Biochemist: A tryptophan on a target helix lies against the nanobody's framework at this site. The target is a cytidylate kinase-like family protein from Eubacteriales: MKARTITISRQYGSGGHEVAKKLSEALGLPCYDNEVISLAAKESGAQLWEFQMAENLRDTNFIYNLSMIAPHSDIQEEPYSVKLFRAQSEAMAELAGRGPAVFVGRCGNFVLRQDPEAVHFFICGSLTKRTERAVAQYGLAERGAQREVDRVDRQRAAYYGVNTNWRWGDGSYYDLVINTDRLGVDGAVATILDYLNQLE

The starting nanobody, numbered sequentially rather than by an antibody scheme, is: QVQLQESGGGLVQAGGSLRLSCAASGSVVSIVSAGWYRQAPGKEREFVAAIDTDDSTDYRDSVKGRFTISRDNAKNTVYLQMNSLKPEDTAVYYCAALSKFGYDIRDYWGQGTQVTVSS

Predicted structure:
Amino acid sequence: MKARTITISRQYGSGGHEVAKKLSEALGLPCYDNEVISLAAKESGAQLWEFQMAENLRDTNFIYNLSMIAPHSDIQEEPYSVKLFRAQSEAMAELAGRGPAVFVGRCGNFVLRQDPEAVHFFICGSLTKRTERAVAQYGLAERGAQREVDRVDRQRAAYYGVNTNWRWGDGSYYDLVINTDRLGVDGAVATILDYLNQLE
Amino acid sequence: QVQLQESGGGLVQAGGSLRLSCAASGSVVSIVSAGWYRQAPGKEREFVAAIDTDDSTDYRDSVKGRFTISRDNAKNTVYLQMNSLKPEDTAVYYCAALSKFGYDIRDYWGQGTQVTVSS
């Protein structure tokens, strides 16, 4: 099987991060998530938490309103969030240039869209199953859990849309979309490995 | 769900001091890192200060030397000591915190506290 870079986008609670880790182990590839923003922070001088905060935007109108004001001593015409996304994208491209890898989130299917050997996956599930996983495995409080899971996905969709102009989770931007409700994490991994084998 | 409660805002004369507090409560209270933002009327929300897991700090240039961020992990509380306040520091100050849930870092924001610096 030819080594290929893989991007994993996912709904919160779908098991997508677990899928990425197991793929990394099965394929002998590094799995990057925090390493992208750690490299971005190191190279740009911005703090790590700023990249994490940018990903978890509460309101897309808030971002656009920020761009209308000259709030800093440096009158910079582009929004700070755009500078952060550029730094993050450059860090991801640099890591991908070091060899095949598994990337989790951070608009990876958009950032690496020009790599003809990269393969892009979206991992999803029903709100019910994703909420169950978040409560049982991630420590999310049962009260209000479903609303929190839904809110995280809305934040991811907003972040993705603002930075890419693509619709988050639109099947046309991925090579395969996998719902883990029936197959679970292990079944999704097996399906992805079979898909990659078919590309040979 | 993590909830953030800010306190310590108010009206102060130029040159004065205020200490803002941000207490975290809820189902997961392990703060990974925290920070303060501010927003003046008609202006965008801007970074003020942050403190990371290793207690390293960073500040907006205009507040360096005047403001100090700190935290008390036992109380899940983050502080912003604001000295030598200027009218330009007038804003609503928002606490933000990052907490870990599974493989994801989640952000939480307080409702904001008003700081008004009179000339």

Structural biologist: That is target W49, surrounded by binder Y37, F47, A50, A96 and L98. Binder CDR3 extends the interface, with D104 forming salt bridges to target R10 and R156. However plausible, all these structures and binding effects are computed, not measured.

Biochemist: Does binder mutation F101->A leave the target bound more firmly?

Structural biologist: No, about as firmly in the prediction, so the start remains the incumbent. This CDR3 ring rests on target loop residues G139 and L140, while alanine only grazes target Y12 and Y138. A new salt bridge from binder K100 to target E35 may compensate.

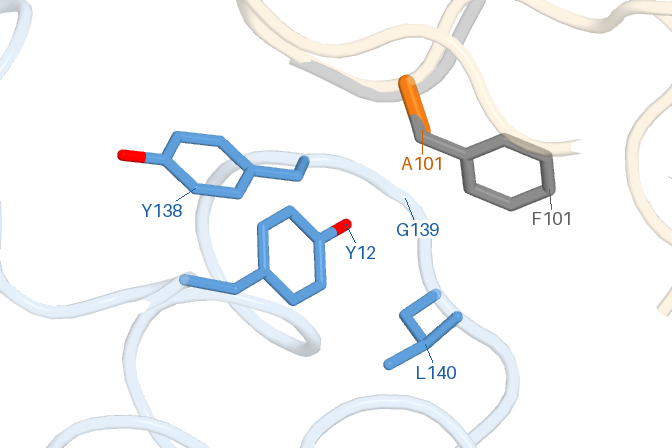
F101->A near target Y12, Y138, G139 and L140, with the old side chain gray, the new orange and the target blue. Here and below, any dashes link polar atoms that lie close in one sampled model; the description keeps to bonds found in a majority of the models.

Biochemist: How does D107->P change binding?

Structural biologist: It erodes predicted binding. The CDR3 aspartate lies against target M53 and N56; with proline, no reliable pose emerges, perhaps because it constrains the loop.

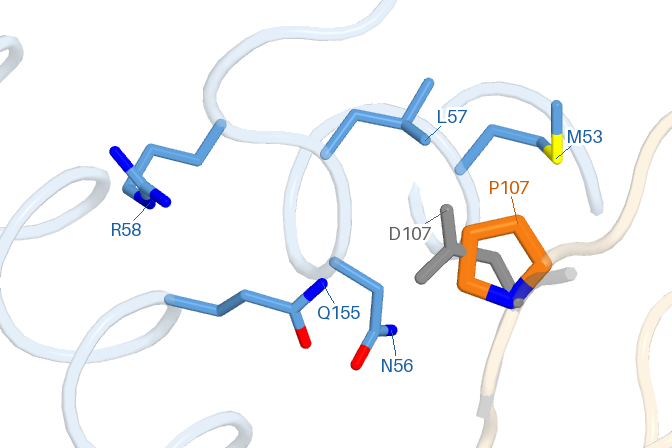
D107->P near target M53, N56 and Q155.

Biochemist: Would A34->T hurt?

Structural biologist: No, it is predicted to help, and this design becomes the incumbent. The CDR1 alanine brushes target W49, whereas threonine has no stable target contact. Binder Q1 gains target L140 and A141, while binder D58 and D107 lose target Q47 and N56, respectively. These contacts don't clearly explain the gain.

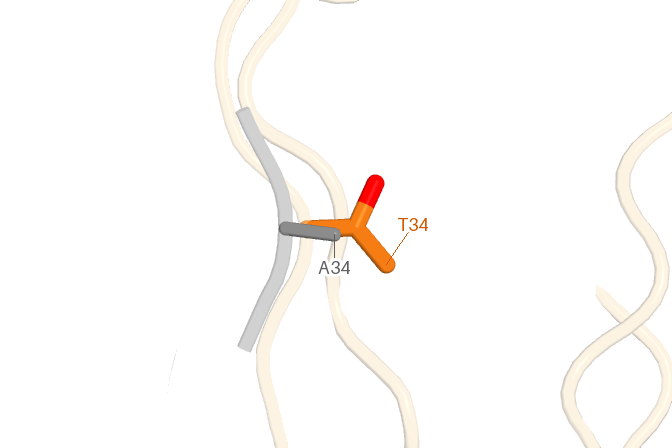
A34->T, with the old binder superimposed on the new pose.

Biochemist: With T34 kept, is F101->L a gain or a loss?

Structural biologist: Neither, as modelled, so F101 stays. In the incumbent, it touches target Y138, G139 and L140, and its backbone hydrogen-bonds to target Y12. Leucine keeps that bond and the L140 contact, which apparently suffice.

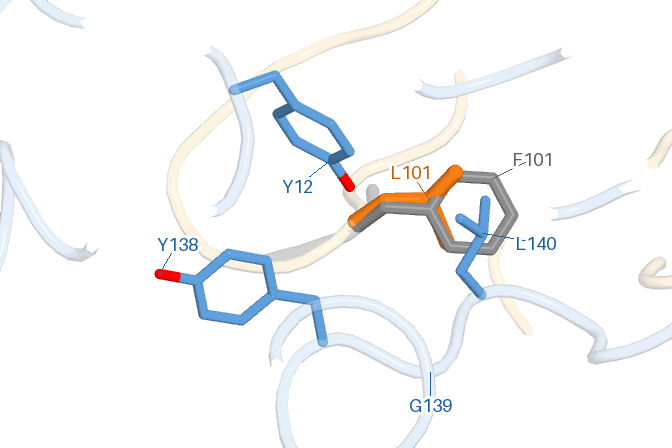
F101->L near target Y12, Y138, G139 and L140.

Biochemist: Does F101->I give a firmer hold?

Structural biologist: No, a weaker one is predicted. Isoleucine touches target Y138 and L140, but the bond to Y12 disappears and the pose shifts. Binder K100 pairs with target E35, while binder Q1 loses packing against target A141. Since leucine is tolerated, branching next to the backbone may be the problem.

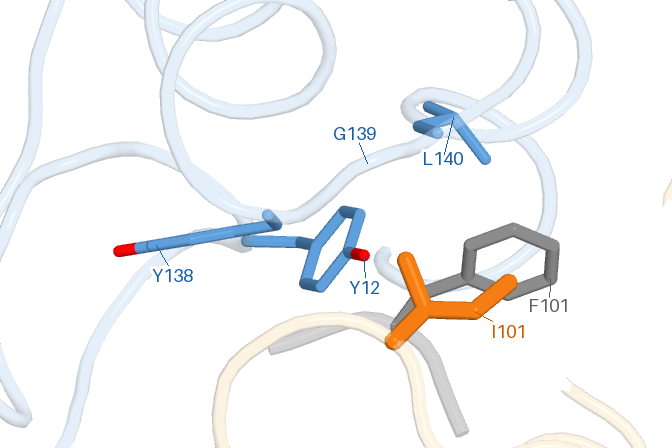
F101->I near target Y12, Y138, G139 and L140.

Biochemist: Briefly, what does G102->E do?

Structural biologist: It sharply erodes predicted binding. This CDR3 glycine makes a backbone-to-backbone hydrogen bond with target Y138, and the glutamate design cannot be placed reliably. That close approach may require glycine's size or flexibility.

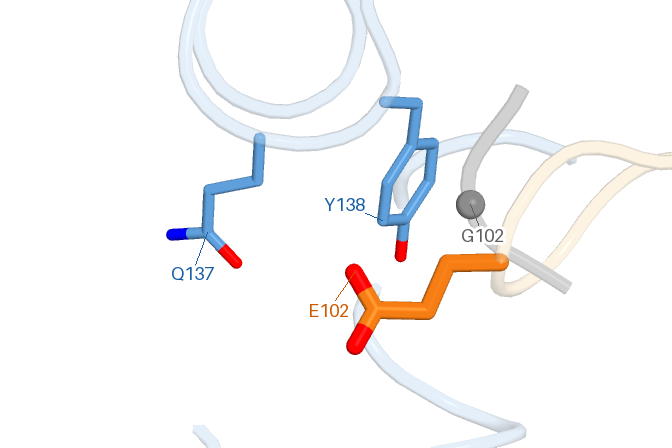
G102->E near target Q137 and Y138.

Biochemist: Would F101->P hurt how the binder sticks?

Structural biologist: Yes, it's predicted to hurt badly, leaving no dependable pose. Proline restricts the backbone and lacks an amide hydrogen, probably a poor fit where the incumbent's backbone bonds to target Y12.

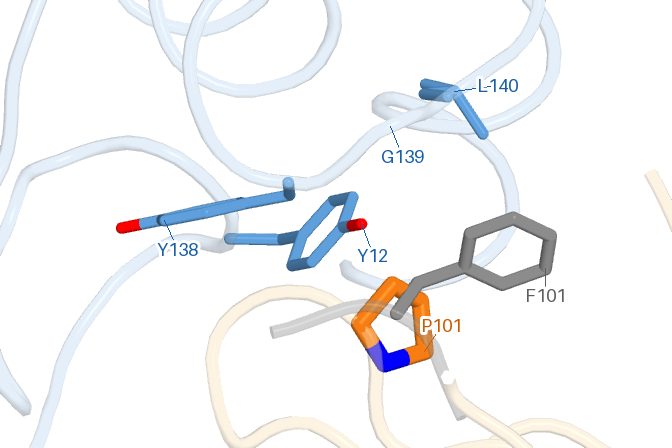
F101->P near target Y12, Y138, G139 and L140.

Biochemist: Would I105->F be a gain or a loss?

Structural biologist: A large predicted loss. The CDR3 isoleucine's backbone hydrogen-bonds to target N56, but with phenylalanine the pose becomes uncertain. The rigid ring may be too bulky here.

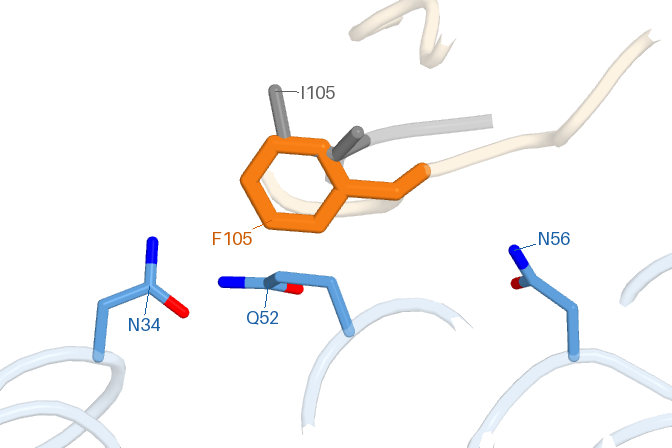
I105->F near target N34, Q52 and N56.

Biochemist: I'm curious whether R106->L holds the target more firmly than the incumbent does.

Structural biologist: Yes, far more firmly by prediction, making it the new incumbent. The CDR3 arginine hydrogen-bonds to target N56 and Q155 and touches V152. In a shifted pose, leucine nestles against target Y12, E148 and V152, while binder D107 gains a salt bridge to target R151 and a hydrogen bond to Q155. A nonpolar side chain seems to suit this patch and let its neighbor supply the polar contacts.

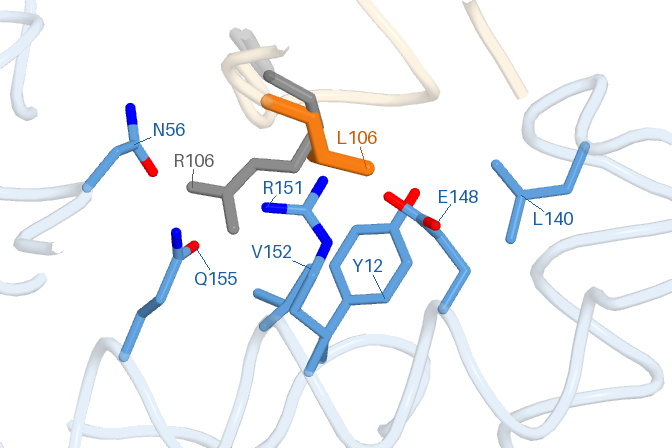
R106->L near target Y12, N56, E148, R151, V152 and Q155.

Biochemist: How does adding I105->L affect binding?

Structural biologist: It boosts predicted binding and is carried forward. The backbone bond to target N56 gives way to packing against Q52 on a target helix, and binder D58 regains target Q47. Leucine's shape may fit where isoleucine's and phenylalanine's fit less well.

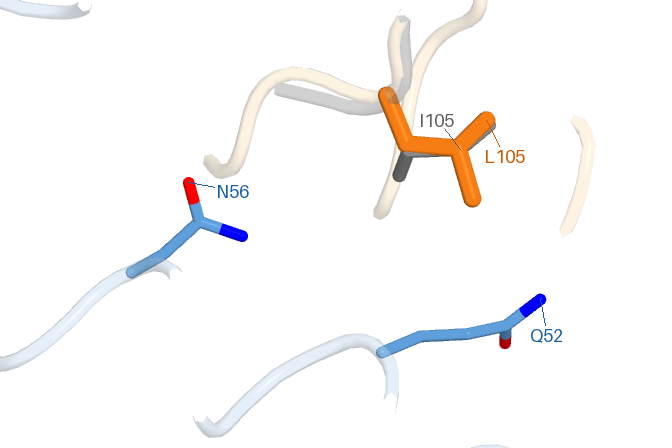
I105->L near target Q52 and N56.

Biochemist: Would D107->Y do any harm?

Structural biologist: Yes, binding is expected to weaken. Tyrosine lies against target Q52, M53 and N56, bonds to the Q52 backbone, and retains its own backbone bond to target R151. But aspartate's salt bridge to R151 and hydrogen bond to target Q155 are gone, and the added packing apparently cannot replace them.

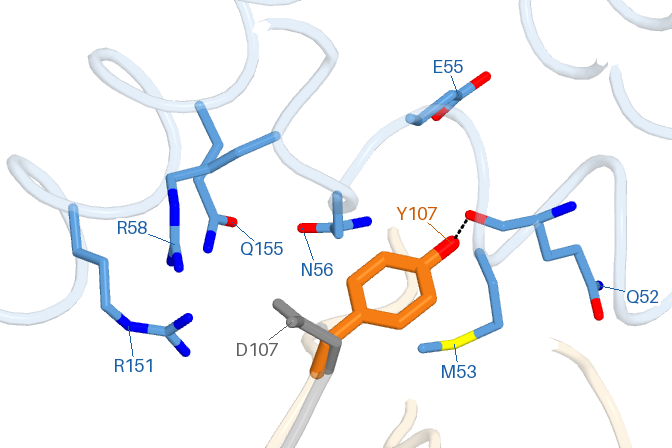
D107->Y near target Q52, M53, N56, R151 and Q155.

Biochemist: Is D58->T a gain or a loss?

Structural biologist: Neither is predicted, so D58 stays. This CDR2 aspartate rests on target Q47, which threonine only skims, while binder E44 gains packing against target Y80. The Q47 contact looks minor or easily offset.

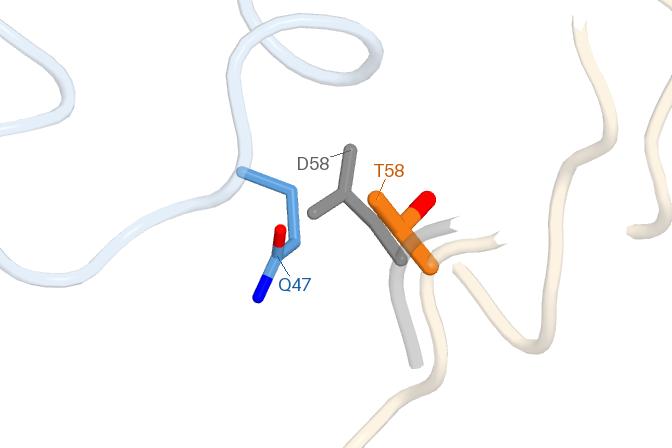
D58->T near target Q47.

Biochemist: Does the reversion L106->R tighten the hold?

Structural biologist: No, it greatly loosens it in the prediction. Arginine keeps target V152 and forms a salt bridge with E148, but loses leucine's contact with target Y12 and sits near the positive R151. Repulsion and lost packing probably outweigh the bridge.

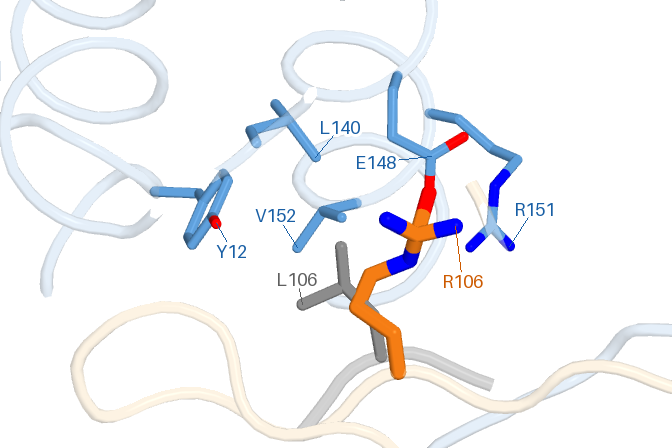
L106->R near target Y12, E148, R151 and V152.

Biochemist: What does F101->M do to binding?

Structural biologist: It leaves predicted binding about as is, and the incumbent stands. Like leucine, methionine keeps the backbone bond to target Y12 and the L140 contact, giving up packing against Y138 and G139. Binder G102 gains a backbone bond to target Y138.

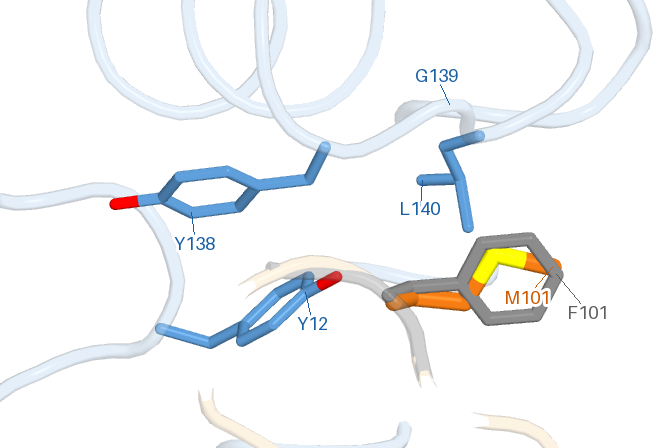
F101->M near target Y12, Y138, G139 and L140.

Biochemist: Would F101->G hurt?

Structural biologist: No real effect is predicted, so F101 is retained. The ring's packing vanishes and binder L106 loses target E148, yet the backbone bond to target Y12 survives. That suggests the backbone matters more here than the side chain.

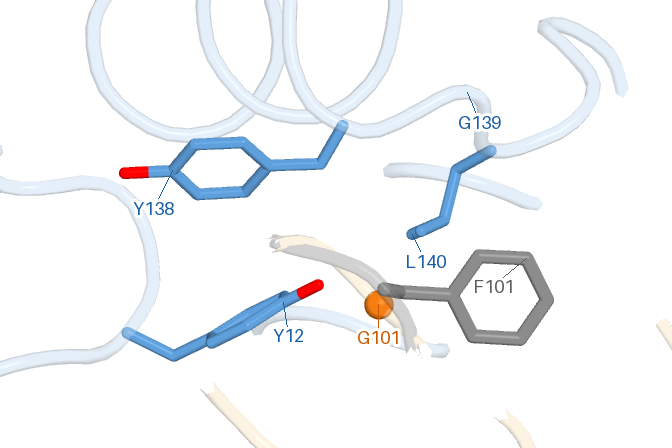
F101->G near target Y12, Y138, G139 and L140.

Biochemist: Which design ranks best overall?

Structural biologist: The one combining A34->T, I105->L and R106->L, with a confidently modelled interface and far better predicted binding than the start: QVQLQESGGGLVQAGGSLRLSCAASGSVVSIVSTGWYRQAPGKEREFVAAIDTDDSTDYRDSVKGRFTISRDNAKNTVYLQMNSLKPEDTAVYYCAALSKFGYDLLDYWGQGTQVTVSS

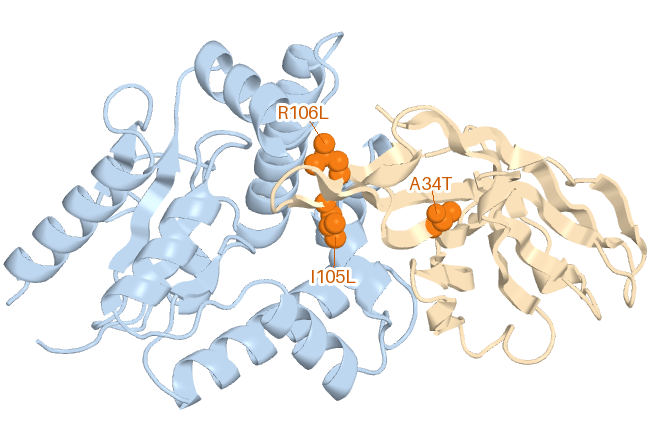
The whole final complex, with the target pale blue, the binder pale orange and the mutated side chains as orange spheres.

Biochemist: What does this target want from a binder?

Structural biologist: The predictions favor a hydrophobic cradle for target W49, built from binder Y37, F47, A50, A96 and L98. Binder Y103 lies on target H17, E18 and K21, and binder D104 pairs with target R10 and R156. None of these binder positions is varied, so their importance is inferred from contacts alone.

Among the binder mutations, the predictions favor leucine at 106 against target Y12 and V152, leucine at 105 against target Q52, aspartate at 107 facing target R151, glycine at 102 and, for unclear reasons, threonine at 34. Binder position 101 accepts side chains large and small, but disfavors isoleucine and especially proline. The predictions also argue against glutamate at 102, phenylalanine at 105, arginine at 106, and proline or tyrosine at 107.